# Fitting a nanobody to a bacterial NIPSNAP domain protein

A protein surface that mixes nonpolar side chains, charges and exposed backbone poses an awkward chemical problem. A binder gains by covering the nonpolar parts, but any polar group it buries loses its water and needs a new partner. Here the surface belongs to a bacterial NIPSNAP domain-containing protein, and the binder is a 125-residue nanobody.

Target sequence: MDRGLWITWYDLPAAGRDAYLSWLHGAYVPKVLARPGVLWAAHYASEEKETVVLSGEKGRLKHVESGVVPAGDRFILLFGGEEAHVFANPTPAAFHAELPEKDRNMLAMRIGERANIMTEYSRVLGPAAGKPAPDMALSPGIQLGSFNAGSHEDEDELAAWYAQWRMPCMEKLPGCVRVRNLASVSGWAKHGILYEFTSVAARNEHFVHHESSNPEMEAWTDRVVRKLVHAPGSPSLAHRIWPPIKT

Starting nanobody: QVQLVESGGGSVQAGGSLRLSCVASGDTFSINSMGWFRQAPGKEREGVAALRPVYDLTYYADSVKGRFTVSLDNAKNTVYLQMNSLKPEDTALYYCAAGDRAFINFGRRGYVDYWGQGTQVTVSA

A model of the two together, with the target as the first chain:
């Protein structure tokens, strides 16, 4: 059971990127995987914004004002654990403080780093789920949302929309592996949604227009989505760079 | 249900080499960590080597590092332990281990879901 997630968004400079990636995958990730209750790791590169095909009406997505939260979004590092408290014993900051100076210098290369410790509160399996092992890395393609909603009433509508429409839709969506509803234990934002696809291409082919034949539900999605305030770069569309995708 | 069957144990003189094999069968689908433990007479079972194939990670006890190599043949569902430069203190019953969770710090024997019956390794002076 992998209900706890530690998610980090960040950018990297072009200089030293290969050395950082070699260190991250060869030294840092193994140290985290050795911690009690840590089950898996996956590292993603976000798609270039120019190539991202968004569903729905252009301009309906709102983002937090510049400077309110760190804005890195080009890389996403995820760890899965048995439960969210795995990543609070120790916390990310306490864990990093005890690392050797070399490791801390590599971590300092991260630009606009934002971390969120989250718990899964619901999941659905899509048609592409197969029989994955619980400790296997996340799927080759992901869409990851990080956002707040407005009032209690807006959150009730969001929850109803997930339970009654979006999550059931994903159970039938070609190329969808799994979707997980997330709530924050620590960090900005309160809500998360992790979609897993067989590839970014499968997401683009099947997800973007999946509501177009149901105008009433498409209108409901529009009302819900317009009430959200996203973190910078959210929703992220990303492909896995480590562990390497196998064909 | 997973079955683990070890082979390759035996007697060898100090400085020699042995290769242990462990064939996994049954519902191996959920195995994400594999490795070797050993137990000398009068001692507690201790970790020797482990791997996590998805991440290409291997781990060794300090006492065997540089001398032993763990590897996996996915096509045969077989994990190997190559033991070189053997010492009399390596004499033990060697167990294949497998599990869903990582047992890379070797104090986590509760993370081992499946054990083999063991194969004896004896190293004479």
């Amino acid at each position: 059971m992998d209900r706890g997630l530690w998610i980090t968004w960040y950018d990297l400079p072009a200089a030293g990127r290969d050395a950082y990636l070699s260190w991250l995958h060869g030294a840092y990730v193994p140290k985290v995987l050795a911690r009690p209750g840590v089950l898996w790791a996956a590292h993603y590169a976000s798609e270039e914004k120019e190539t991202v095909v968004l569903s729905g009406e252009k301009g309906r997505l709102k983002h937090v004002e510049s400077g309110v939260v760190p804005a890195g979004d080009r890389f996403i590092l995820l760890f899965g654990g048995e439960e969210a408290h795995v990543f609070a014993n120790p916390t990310p900051a306490a864990f990093h403080a005890e690392l050797p100076e070399k490791d801390r210098n590599m971590l300092a290369m991260r630009i606009g780093e934002r971390a969120n410790i989250m718990t899964e509160y619901s999941r659905v399996l899509g048609p592409a789920a197969g029989k994955p092992a619980p400790d296997m890395a996340l799927s080759p393609g992901i869409q990851l949302g990080s956002f707040n909603a407005g009032s209690h009433e807006d959150e009730d509508e969001l929850a109803a929309w997930y339970a009654q429409w979006r999550m059931p839709c994903m159970e039938k969506l070609p190329g969808c592996v799994r979707v997980r509803n997330l709530a924050s234990v620590s960090g900005w934002a309160k809500h998360g949604i992790l979609y897993e696809f067989t590839s970014v291409a499968a997401r683009n082919e099947h997800f973007v227009h999946h509501e177009s034949s149901n105008p009433e539900m498409e209108a409901w999605t529009d009302r819900v989505v317009r009430k959200l305030v996203h973190a910078p770069g959210s929703p992220s569309l990303a492909h896995r760079i480590w562990p390497p995708i196998k064909t | 249900q997973v079955q683990l069957v070890e082979s390759g144990g035996g007697s060898v003189q100090a400085g020699g080499s042995l290769r242990l094999s462990c064939v996994a069968s049954g519902d191996t689908f959920s195995i994400n960590s594999m490795g070797w433990f050993r137990q000398a007479p009068g001692k507690e079972r201790e970790g020797v080597a482990a791997l996590r194939p998805v991440y290409d990670l291997t781990y060794y006890a300090d006492s065997v590092k540089g001398r032993f190599t763990v590897s996996l043949d996915n096509a045969k569902n077989t994990v190997y332990l190559q033991m070189n430069s053997l010492k009399p203190e390596d004499t033990a019953l060697y167990y294949c281990a497998a599990g869903d969770r990582a047992f890379i710090n070797f104090g986590r024997r509760g993370y081992v879901d499946y054990w083999g019956q063991g194969t004896q390794v004896t190293v004479s002076a």

Every structure and outcome here comes from computer prediction, and none has been checked by experiment. Each trial changes the best design so far, called the incumbent, beginning with a nanobody that has no reliable pose on the target. Changes always refer to the binder, whose residues are numbered sequentially rather than by an antibody scheme.

## 1. What do G99S and Y111A do in CDR3?

Prediction: The pair is computed to be unfavorable. Serine restricts a flexible backbone position, while alanine removes an aromatic ring. Neither this variant nor the start docks convincingly, so no contacts explain the loss. The start remains the incumbent.

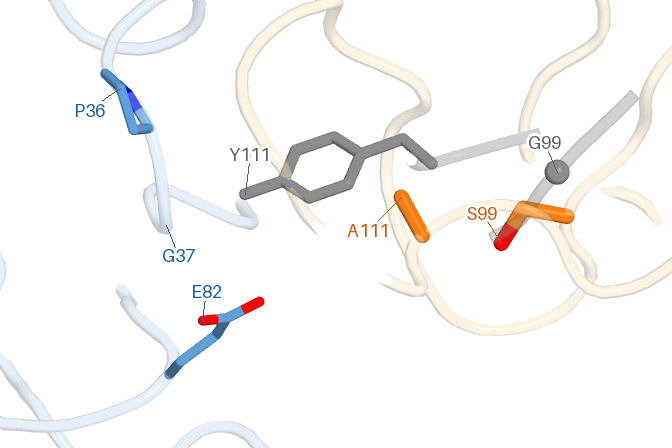
G99S and Y111A with target P36, G37 and E82, showing old side chains in gray, new ones in orange and target residues in blue. The close-ups each come from a single predicted structure, whose polar contacts are dashed; some don't hold up in repeat predictions, and the text doesn't count them.

## 2. How do S30Y and N32D in CDR1 combine with Y55V in CDR2?

Prediction: Predicted binding is weaker. CDR1 gains a ring and a negative charge while CDR2 loses a ring, but the pose is still too uncertain to say which matters. All three changes are dropped.

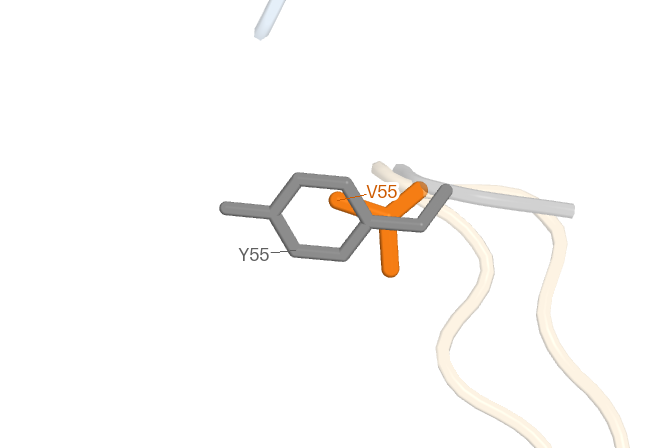
Y55V, with the old binder laid onto the new pose and no target residue close enough to draw.

## 3. What follows from V54F and L57I in CDR2?

Prediction: This design is predicted to bind better, and it becomes the incumbent. A defined pose now emerges. Binder F54 lies against target D135, A137 and P243, while binder I57 meets P30 in a target helix and W242 in a strand.

Phenylalanine offers a broader face than valine, and isoleucine branches closer to the backbone than leucine. Both plausibly suit these largely nonpolar neighbors, though the trial cannot divide the credit.

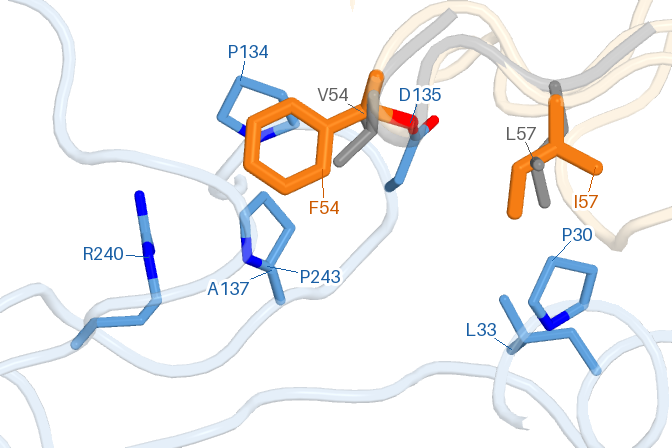
V54F and L57I with target P30, D135, A137 and P243.

## 4. What happens with N32D in CDR1 and Y55Q in CDR2?

Prediction: Predicted binding is greatly reduced, so the incumbent stays. Binder N32 had hydrogen-bonded to the backbone of target D135. Binder Y55 had rested on target L33, W242 and P243 and hydrogen-bonded to the A41 backbone.

The variant has no dependable pose. Aspartate may be repelled by D135, and glutamine lacks the ring's packing surface, so either change could be responsible.

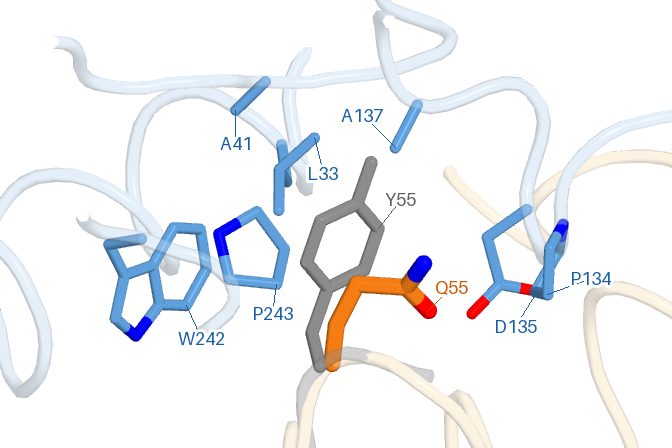
Y55Q laid onto the earlier pose, with target L33, A41, W242 and P243.

## 5. What is the effect of I57W in CDR2?

Prediction: I57W is predicted to be strongly deleterious and is discarded. Isoleucine sat against target P30 and W242, whereas tryptophan leaves the docking uncertain. Both side chains are hydrophobic, so the likely difficulty is fitting a large, rigid indole into this space.

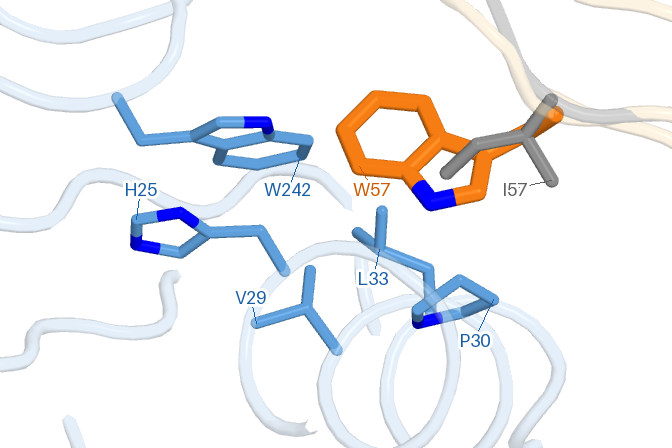
I57W laid onto the earlier pose, with target P30, L33 and W242.

## 6. What comes of N32T, F54H and R101Q, one in each CDR?

Prediction: Predicted binding is essentially unchanged, and the incumbent holds. T32 touches target D135 but lacks asparagine's backbone hydrogen bond. H54 hydrogen-bonds to D135 and still packs there, giving up A137 and P243. Q101 stays against target L39, with a hydrogen bond to E82 replacing arginine's salt bridge.

Elsewhere, binder R52 gains a salt bridge to D135, and binder Y55 a hydrogen bond to its backbone. These polar gains may offset the losses.

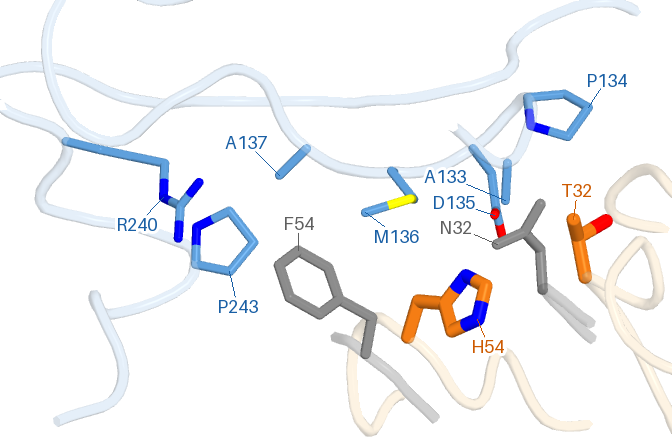
F54H and N32T with target D135, A137 and P243.

## 7. How does the binder respond to Y55K in CDR2 and I104L in CDR3?

Prediction: Predicted binding is much weaker, and neither change is kept. Y55 had covered target L33, W242 and P243, while I104 only grazed A34 and R35. No trustworthy pose remains. Lysine is the likelier cause, since it replaces a well-packed ring with a flexible, charged chain.

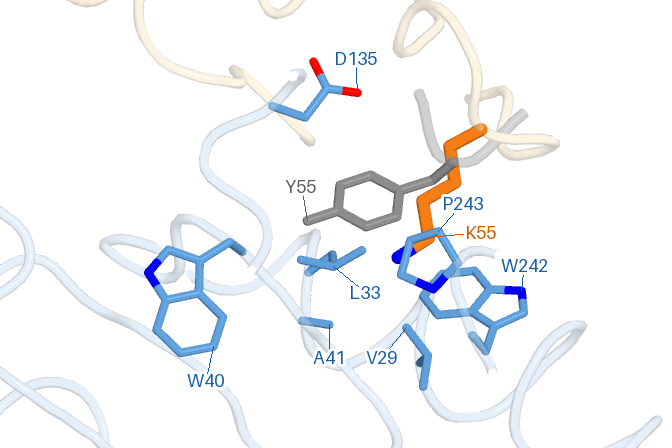
Y55K laid onto the earlier pose, with target L33, A41, W242 and P243.

## 8. What about N32Y in CDR1 with F54Q in CDR2?

Prediction: The variant is predicted to bind worse, leaving the incumbent in place. N32's bond to the target D135 backbone and F54's packing on D135, A137 and P243 give way to an unresolved pose. Tyrosine may be too bulky, or glutamine a poor substitute for a flat ring.

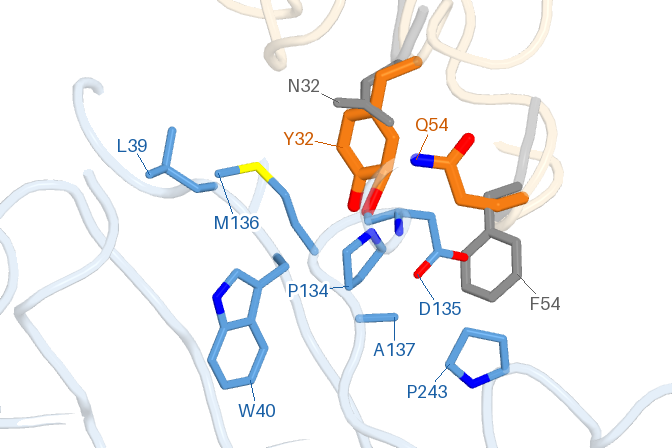
F54Q and N32Y with target D135, A137 and P243.

## 9. What does I104L do by itself in CDR3?

Prediction: I104L is predicted to be neutral and is not adopted. Isoleucine's faint contact with target A34 and R35 disappears, and leucine finds no lasting partner. That so little is lost points to Y55K as the main problem in trial 7.

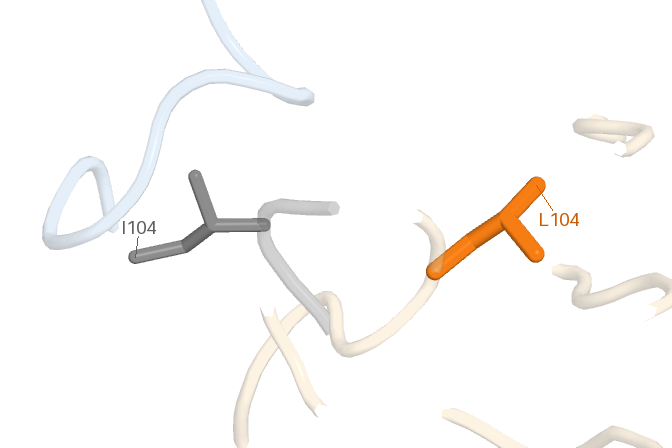
I104L, with the old binder laid onto the new pose and no target residue close enough to draw.

## 10. How does F54R play out in CDR2?

Prediction: This change is computed to be highly unfavorable, so F54 stays. Arginine could in principle pair with target D135, yet the model finds no convincing pose. A flexible cation probably cannot reproduce the ring's fit against D135, A137 and P243.

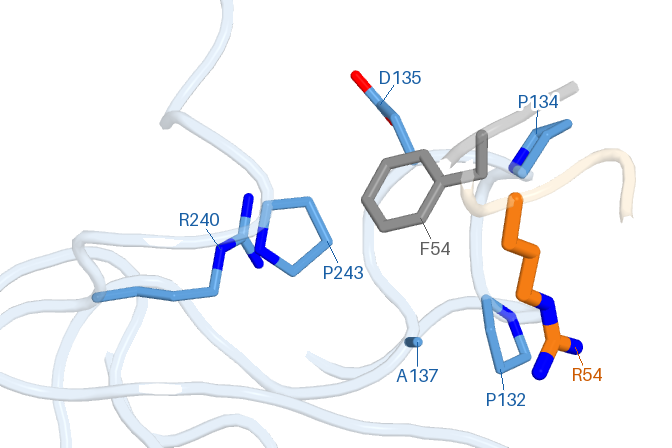
F54R with target D135, A137, R240 and P243.

## 11. What does I57V do in CDR2?

Prediction: Predicted binding is sharply reduced, and I57 is retained. Valine is just one carbon smaller, but the pose that placed isoleucine on target P30 and W242 is no longer secure. With tryptophan also disfavored, this position seems to demand a close match in size and shape.

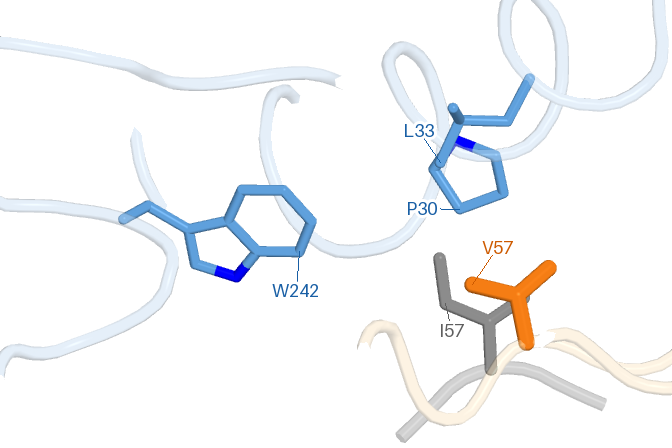
I57V with target P30, L33 and W242.

## 12. What results from F54T and Y59L in CDR2 plus R101K in CDR3?

Prediction: The trio is predicted to bind far worse and is set aside. Besides F54's packing, it disturbs Y59, which hydrogen-bonded to the target P30 backbone and leaned on A34, and R101, which met target L39 and formed a salt bridge with E82.

Threonine has no ring, leucine no hydroxyl, and lysine keeps the charge with different geometry. Without a reliable pose, their effects cannot be separated.

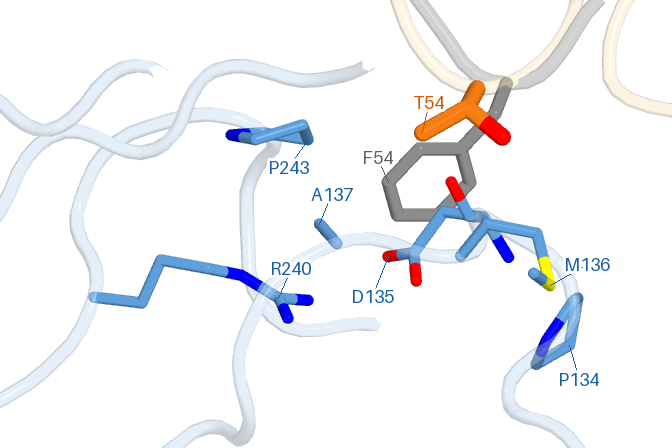
F54T with target D135, A137 and P243.

## 13. What do F29D in CDR1 and I104V and N105G in CDR3 bring?

Prediction: Predicted binding is much stronger, making this the new incumbent. V104 settles against target A34, which isoleucine only brushed. Positions 29 and 105 make no persistent target contact before or after.

Binder R52 gains a salt bridge with target D135. Binder Y55 hydrogen-bonds to the D135 backbone instead of A41's and leaves L33. The smaller valine and flexible glycine might let the binder reseat itself, but no single change can claim the gain.

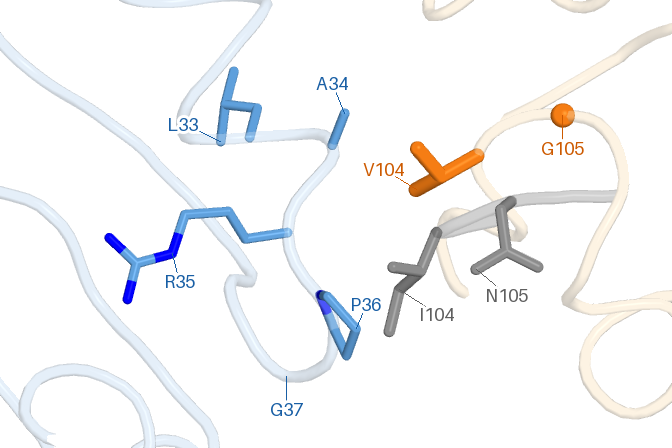
I104V and N105G with target A34, R35 and P36.

## 14. What is the outcome of S33T, F54R and Y111R, spanning all three CDRs?

Prediction: Together they are predicted to be severely deleterious, and the incumbent stands. S33 had no stable contact, F54 lay on target P134, D135, A137 and P243, and Y111 hydrogen-bonded to target E82. The variant cannot be placed reliably. F54R alone was costly in trial 10 and may suffice to explain this.

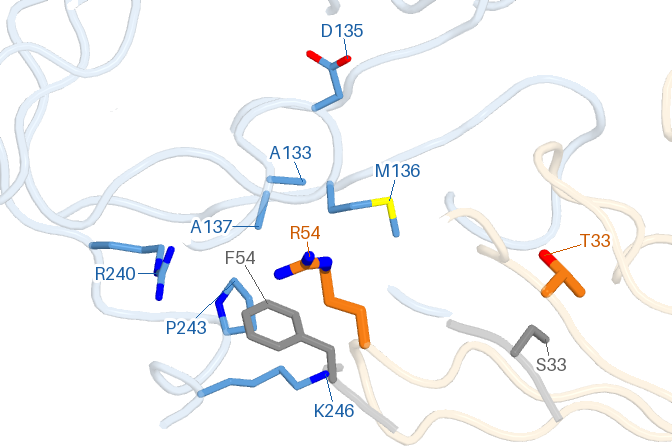
F54R and S33T with target D135, A137, R240 and P243.

## 15. How does F54I fare in CDR2?

Prediction: Predicted binding is far weaker, so phenylalanine remains. Isoleucine touches only target M136, abandoning P134, D135, A137 and P243. Binder N32 and R52 also lose their hold on D135.

Binder Y55 regains target L33 and the A41 backbone, and binder R101 packs against L39, but these evidently do not compensate. Hydrophobicity alone seems insufficient at position 54, where a flat ring may help seat the neighbors too.

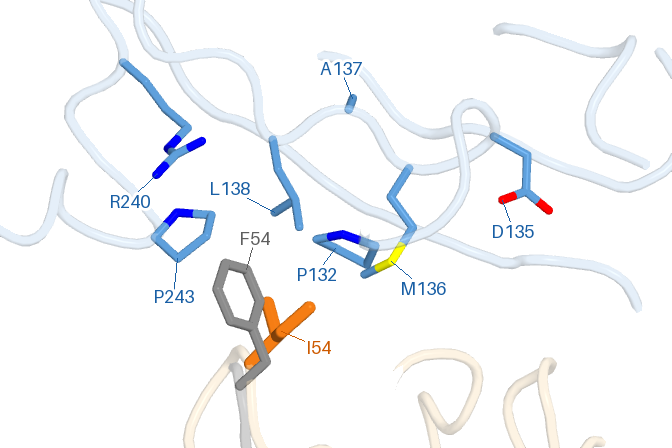
F54I with target D135, M136, A137 and P243.

## 16. What happens with Y55L in CDR2 and V104L in CDR3?

Prediction: The pair is computed to be very unfavorable and is dropped. Y55 had contacted target W40, D135, W242 and P243 and bonded to the D135 backbone, while V104 rested on A34. The pose becomes uncertain. Losing tyrosine's ring and hydroxyl is the likelier cause, although leucine at 104 may contribute.

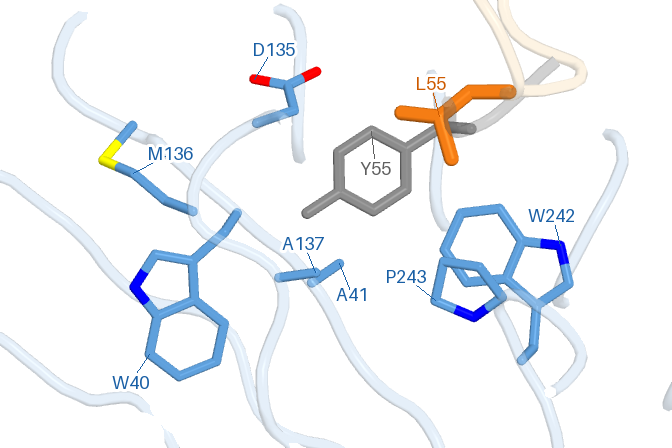
Y55L laid onto the earlier pose, with target W40, D135, W242 and P243.

## 17. What is the effect of V104W in CDR3?

Prediction: Predicted binding is improved, and this variant becomes the incumbent. Valine packed against target A34, whereas the much larger tryptophan only skims it. The contacts do not explain the gain.

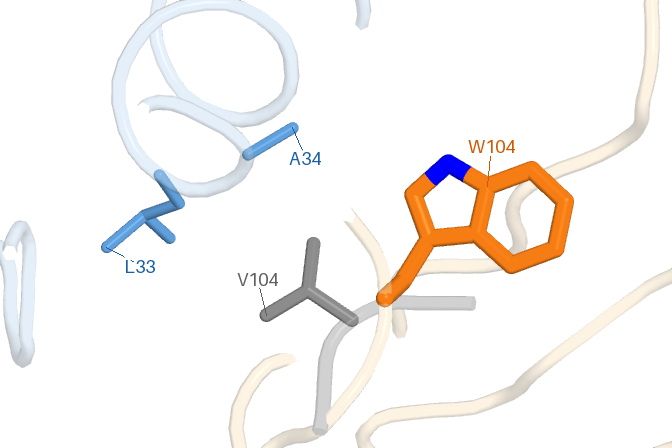
V104W with target L33 and A34.

## What this target wants from a binder

The best design is that of trial 17, which carries F29D, V54F, L57I, I104W and N105G relative to the start. It has a confidently modelled interface and is predicted to bind far better.

Final nanobody: QVQLVESGGGSVQAGGSLRLSCVASGDTDSINSMGWFRQAPGKEREGVAALRPFYDITYYADSVKGRFTVSLDNAKNTVYLQMNSLKPEDTALYYCAAGDRAFWGFGRRGYVDYWGQGTQVTVSA

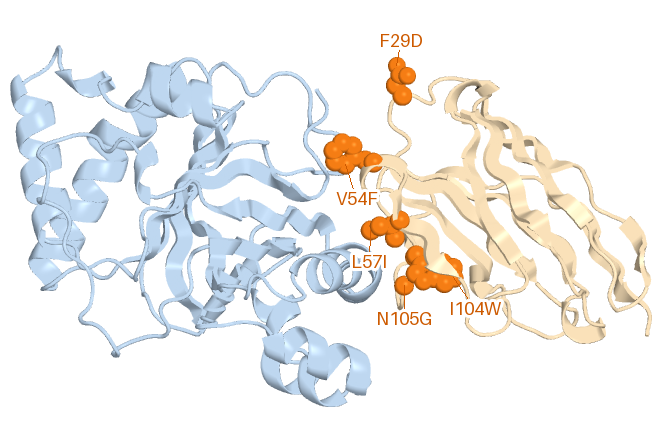
The final complex, with the target pale blue, the binder pale orange and side chains that differ from the start as orange spheres.

The predictions favor a closely fitted CDR2. Position 54 suits a flat ring against target P134, A137 and P243: phenylalanine is retained, and histidine is tolerated in one combination. Position 55 favors tyrosine, which covers target W40, W242 and P243 and bonds to the D135 backbone, though its replacements all came with other changes. Position 57 favors isoleucine against target P30 and W242.

Polar contacts surround this core. Binder R52 and N32 engage target D135, R101 and Y111 engage E82, and Y59 bonds to the P30 backbone. Binder F106 rests on target P36, and R108 bonds to the backbone of L33, R35 and V38, although neither was varied. Tryptophan is favored at 104 for reasons that remain unclear.

The predictions argue against arginine or isoleucine at 54, tryptophan or valine at 57, and giving up the tyrosine at 55. In this core, matching shape appears to matter more than simply adding hydrophobicity or an opposite charge.